# Reading a nanobody interface, one change at a time

An aspartate on a β-strand, ringed by binder side chains, marks this site on a nuclear transport factor 2 family protein from Bacillaceae. The binder is a nanobody. All structures and binding effects here are predicted, and none is measured.

Target, possibly one domain of the protein: MKVSNVSNLVRQYFTAYETKNKKTLDVLLSENFQFNSPVDDHINKKAYLQRCWPSSKHIQAYDIQNLLADGNEAVIRYECWLKSGTSYRNMEYFKIVGDKIEEIDVYFGYDLRKEFFSSAEGGNDG

Starting nanobody: DVQLQASGGGSVQAGGSLRLSCVASQNILNTYAMGWYRQVPGSQRERVALIKGTRIGYAGSVEGRFTISRDNAKNSIYLQMNNLKPEDSAVYYCRASDGSLYWGQGTQVTVSS

Folding the sequences together gives this model.
Amino acid sequence: MKVSNVSNLVRQYFTAYETKNKKTLDVLLSENFQFNSPVDDHINKKAYLQRCWPSSKHIQAYDIQNLLADGNEAVIRYECWLKSGTSYRNMEYFKIVGDKIEEIDVYFGYDLRKEFFSSAEGGNDG
Amino acid sequence: DVQLQASGGGSVQAGGSLRLSCVASQNILNTYAMGWYRQVPGSQRERVALIKGTRIGYAGSVEGRFTISRDNAKNSIYLQMNNLKPEDSAVYYCRASDGSLYWGQGTQVTVSS
């Protein structure tokens, strides 16, 4: 798979969140999809769509700062601007198999020691 | 490579207004996230405003006072800053991003009490 295709799939994933397009997101994720984050670890596609997708309604825009792809993998650094006027920064790992997203790992950019989980929605809705 | 040139900084009394401009060297306004950040010496840069297509975001501290806009024909974005306060004093930076980051040079805004 060409590197440009991997980057395009990752961009489409974030665009689906920005446009609230659950159908497109469902098509982008493989049936073997696994999502990992500090708050939702090792969850499958069904659980991800049920637990994580609903936070898409709070998202104003993703500011994609770095998108680096190599082979069938990508890493993205971004800031998510929320409709509330707050924001957060995350990094995420993506693994592509075929033309589908097989795995996402989310790494929160907040100081996690005391306050993160009491106030903010996690990355791509972890 | 995208080059960004910011201008429009200056000194103003509290309650006053300034308008910042940022010109991009290429036609990027339809695809890139563009915005304004500011930095006080000794602090990290903080977000101020973002425009991405039709989507606009503001930091809570400036919402209602600052307005970001764009003019695609001039490859430019603007920040209208009204009701300025001393805490708005900072170096303001224009930024563009689409998977890589491009920063303009800063323009100083100083708001006197």

Numbering runs sequentially along each chain, without an antibody scheme. The aspartate is target D63, initially met by binder A33, Y37, L50, R95 and S97. Every change is in the binder, and each variant is made from and compared with the incumbent, the best design so far.

## L50E

Is L50E likely to reinforce the interaction with the target? No, it likely undermines it. In CDR2, L50 rests against target D63 and W81. Glutamate still reaches both, but brings negative charge close to target D63 and E79. Repulsion probably explains why the pose shifts and binder Y37 loses its hydrogen bond to D63.

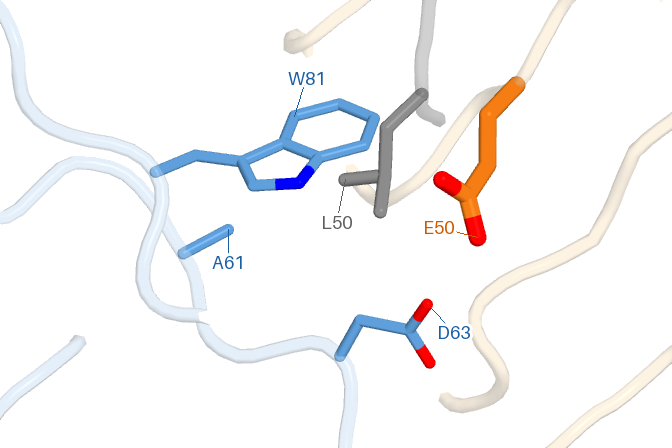
L50E beside target A61, D63 and W81, with the old side chain gray, the new one orange and target residues blue. In every panel, a dashed line is a polar contact in that particular model; the text counts only contacts that most of the models share.

## S97R+S100Q

Is S97R+S100Q predicted to be beneficial, detrimental or neutral? Detrimental. In CDR3, S97 hydrogen-bonds to target D63, and S100 pairs backbone to backbone with target Q65. R97 turns to Q65 instead, near the like-charged target R77, while Q100 finds no lasting partner. The pose moves and binder Y37 releases D63. Either change could be responsible.

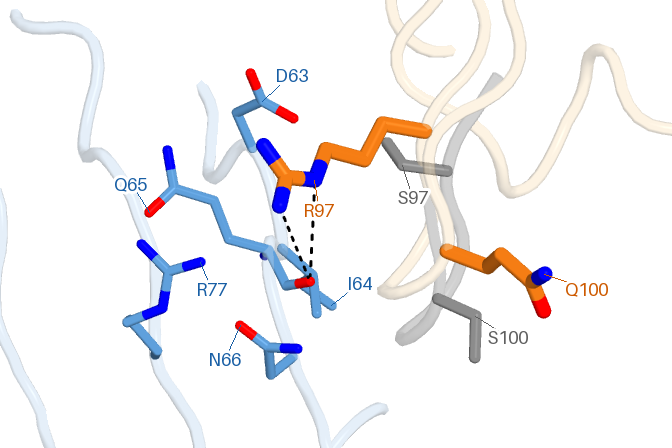
S97R+S100Q near target D63, Q65 and R77.

## I56M+S97K+G99I

If we swap in I56M+S97K+G99I, does the modelled binder hold on differently? Yes, it loses hold badly, with no dependable placement. In the incumbent, the CDR2 backbone at I56 bonds to target Q60, S97 bonds to D63, and G99 pairs with the I64 and L67 backbones. Larger side chains may crowd this close-fitting CDR3, but the changes cannot be separated.

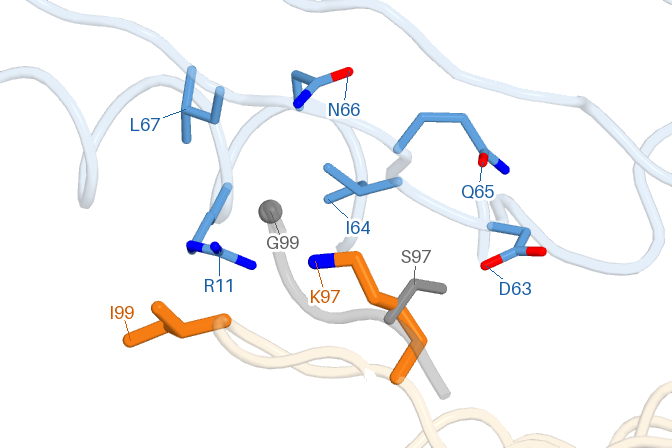
S97K and G99I near target R11, D63, I64 and L67.

## L50I+R95M

Is L50I+R95M likely to strengthen the interaction? No, it likely weakens it severely, and the complex becomes uncertain. Methionine cannot replace the salt bridge from R95, in CDR3, to target D63. That is a plausible cause, though isoleucine's earlier branching may also fit poorly against target D63 and W81.

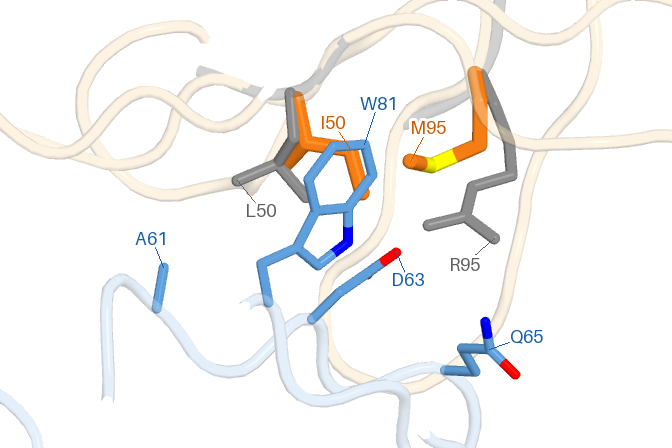
L50I+R95M overlaid on the incumbent, near target D63, Q65 and W81.

## K52M+D98Q

Which label suits the prediction for K52M+D98Q: beneficial, detrimental or neutral? Strongly detrimental, with no reliable binding mode. K52, in CDR2, forms a salt bridge with target E18 and a hydrogen bond to the Y62 backbone, and methionine can supply neither. D98, in CDR3, holds target R11 through its backbone, so glutamine's effect is less obvious.

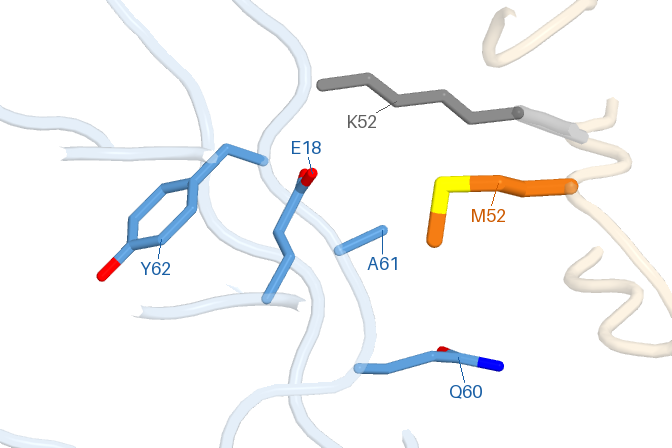
K52M near target E18, Q60, A61 and Y62.

## R55W+S97I

With R55W+S97I, is the binder expected to hold on differently? Yes, far more weakly, and it cannot be placed with confidence. R55, in CDR2, hydrogen-bonds to the target's E18 and Q60 backbones and lies against A61. Rigid tryptophan is unlikely to copy that reach, while isoleucine lacks the hydroxyl that S97 offers target D63. Both losses may matter.

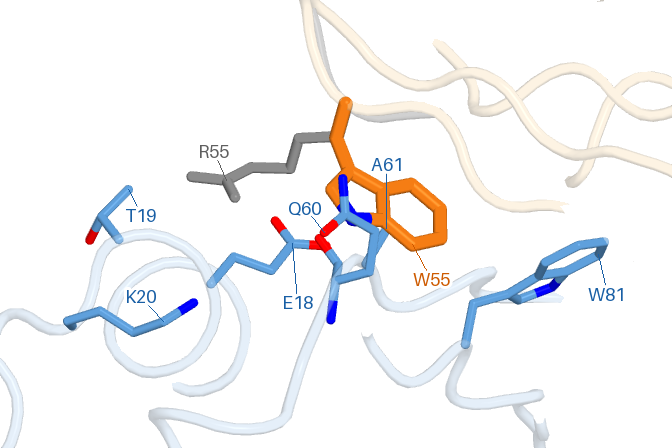
R55W overlaid on the incumbent, near target E18, K20, Q60 and A61.

## G99W

Is G99W likely to reinforce the interaction? No, it likely undermines it. Tryptophan nestles among target V10, R11, F14, I64, L67 and I76, and keeps glycine's backbone bond to I64. However, the bond to L67 disappears, as does the one from binder D98 to R11. The added nonpolar contact apparently fails to repay the disturbance to the loop.

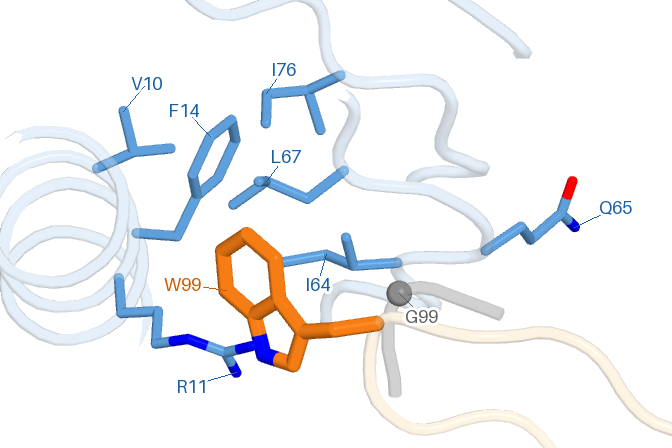
G99W among target V10, R11, F14, I64, L67 and I76.

## G57A+S100G+L101D

Is G57A+S100G+L101D predicted to help, harm or be neutral? Neutral. In CDR2, A57 settles against target Q60 and W81, where glycine only grazed W81. G100 keeps the backbone bond to target Q65, but D101, in CDR3, gives up leucine's contact with that residue. Binder A33 and S97 also release D63, and G99 releases L67. Gains and losses may cancel.

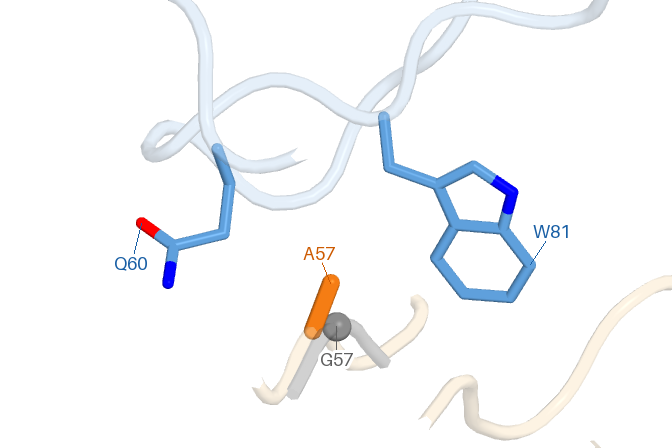
G57A beside target Q60 and W81.

## K52I+Y58M

If we swap in K52I+Y58M, does the predicted hold change? Yes, it drops sharply, leaving no trustworthy arrangement. Y58, in CDR2, only brushes target W81 and G85, whereas isoleucine removes the amine that K52 presents to target E18 and Y62. Both nonpolar replacements at 52 fare badly, suggesting that the amine matters, although neither appears alone.

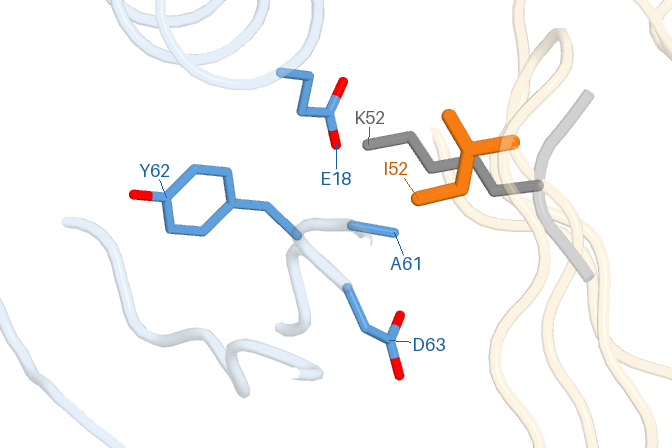
K52I near target E18, A61, Y62 and D63.

## N30I+G57A+L101E

Is N30I+G57A+L101E likely to reinforce the interaction? Yes, and it becomes the incumbent. Position 30, in CDR1, has no stable target contact before or after. A57 again meets target Q60 and W81. E101 preserves leucine's contact with target Q65 and adds a salt bridge to R77, which the shorter aspartate did not make. That extra reach is an appealing explanation, but no change is isolated.

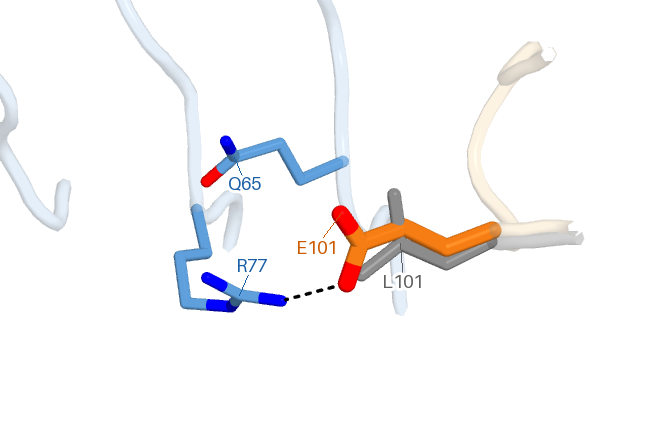
L101E beside target Q65 and R77.

## A33V+D98S+G99K

Does the prediction class A33V+D98S+G99K as beneficial, detrimental or neutral? Highly detrimental, with the binder's position unresolved. A33, in CDR1, sits against target D63, where valine may be too large. Serine and lysine alter the CDR3 turn that bonds to target R11, I64 and L67, making it more positive near that arginine. Crowding or repulsion could contribute.

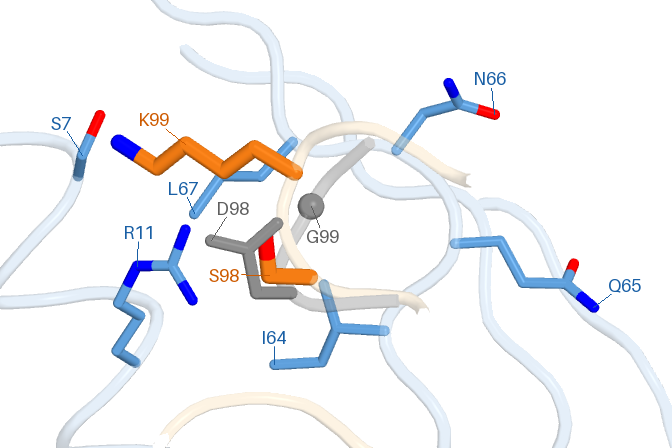
D98S and G99K overlaid on the incumbent, near target R11, I64 and L67.

## G99D+S100R

With G99D+S100R, does the modelled binder hold on differently? Yes, it holds on better, and this is the new incumbent. D99 forms a salt bridge with target R11 and leans on L67, keeping the backbone bond to L67 but not I64. R100 loses serine's bond to target Q65 and merely skims Q65 and N66, while binder R95 gains a bond to the I64 backbone. The acid looks the likelier contributor, though it is not tested alone.

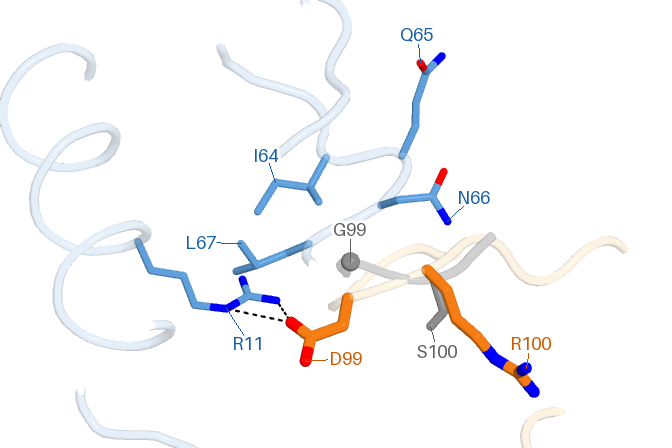
G99D+S100R near target R11, I64, Q65, N66 and L67.

## A33I+D99H

Is A33I+D99H likely to strengthen the interaction? No, it likely undermines it greatly, and no convincing complex emerges. Histidine removes the negative charge facing target R11. Isoleucine adds bulk where A33 now only lightly touches target D63, and may crowd its other partners. Their separate effects are unknown.

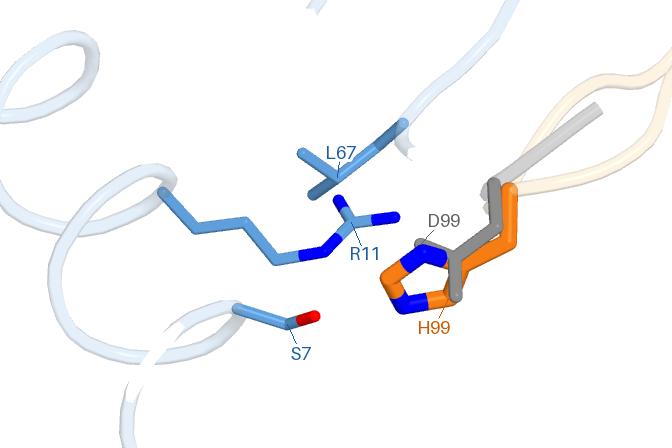
D99H overlaid on the incumbent, near target S7, R11 and L67.

## R95K+S97G

Is R95K+S97G expected to be beneficial, detrimental or neutral? Strongly detrimental. K95 keeps the salt bridge to target D63, but both positions lose their hydrogen bonds to the target's I64 backbone, and G97 only grazes D63 and I64. The binder's framework G60 also releases target G85. Glycine may loosen the loop, though this pair alone cannot assign blame.

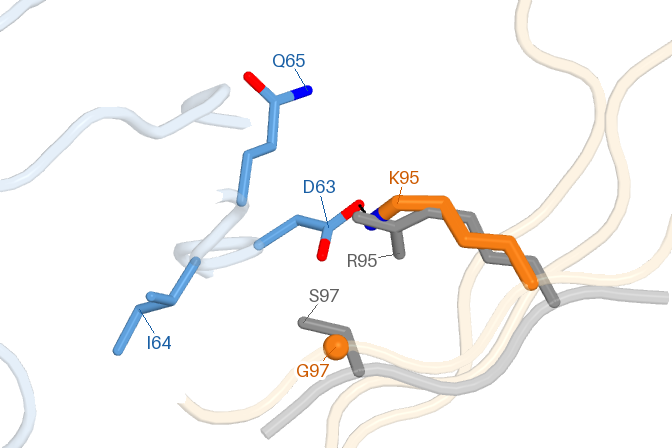
R95K+S97G near target D63, I64 and Q65.

## D98V

If we swap in D98V, does the predicted hold change? Yes, it weakens. Valine retains the backbone bond to target R11, yet binder D99 loses its salt bridge there, and R95 and S97 lose the target's I64 backbone. Aspartate may therefore help shape the turn, even though its direct bond uses the backbone.

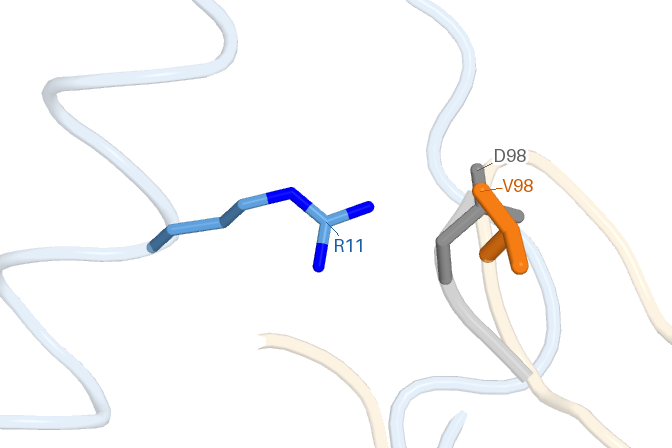
D98V beside target R11.

## L50F+R55E+Y58W

Is L50F+R55E+Y58W likely to reinforce the interaction? No, it likely damages it heavily, leaving the docking in doubt. Glutamate removes the hydrogen-bond donors of R55 and puts an acid near target E18. Phenylalanine adds bulk against target D63 and W81, and tryptophan enlarges a residue at the fringe of W81 and G85. Any of these CDR2 changes may contribute.

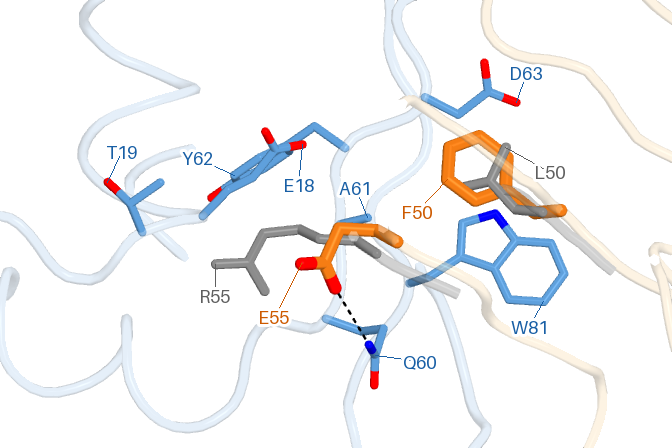
L50F and R55E near target E18, Q60, D63 and W81.

## R95K

Is R95K predicted to be beneficial, detrimental or neutral? Beneficial, so it becomes the incumbent. Lysine keeps the salt bridge to target D63 but loses arginine's bond to the I64 backbone, and binder E101 now lies near the like-charged D63. These contacts do not explain the gain. The result does point to S97G as the harmful change in R95K+S97G, at least alongside lysine.

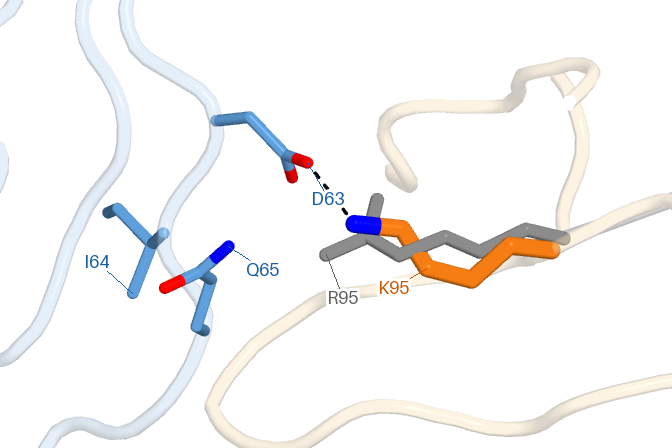
R95K near target D63, I64 and Q65.

## What this target wants

The best design carries N30I+G57A+R95K+G99D+S100R+L101E. It is predicted to bind far better than the start, with a confidently modelled interface.

Final nanobody: DVQLQASGGGSVQAGGSLRLSCVASQNILITYAMGWYRQVPGSQRERVALIKGTRIAYAGSVEGRFTISRDNAKNSIYLQMNNLKPEDSAVYYCKASDDREYWGQGTQVTVSS

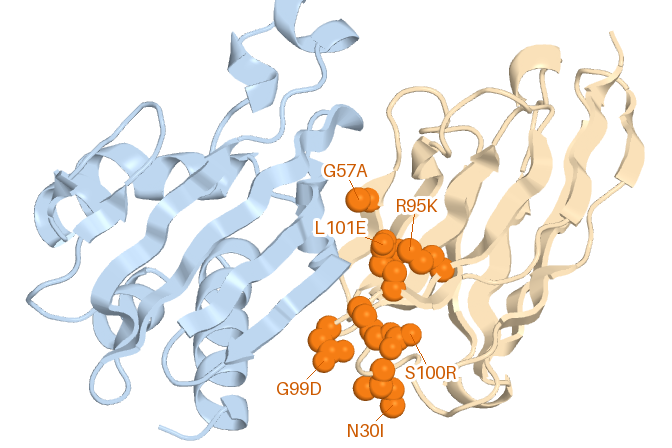
The final complex, with the target pale blue, the binder pale orange and side chains that differ from the start as orange spheres.

The predictions favor surrounding target D63 with a positive charge at binder 95, preferably lysine, and hydroxyls at Y37 and S97. Leucine at 50 and alanine at 57 cover target W81, as does the unchanged framework R47, which also pairs with target E79. Binder K52 and R55 supply positive, hydrogen-bonding side chains near target E18.

In CDR3, the predictions favor acids: D98 in the turn, D99 against target L67 and near R11, and E101 reaching R77. The salt bridge from D99 to R11 is absent from the final model, so it is less secure than the L67 contact. Binder I30 and R100 have no demonstrated benefit of their own.

Single changes argue against glutamate at 50, valine at 98 and tryptophan at 99, and a paired comparison argues against glycine at 97. Less certainly, because other changes accompany them, the predictions disfavor bulk at 33 or 97 and loss of positive charge at 52, 55 or 95.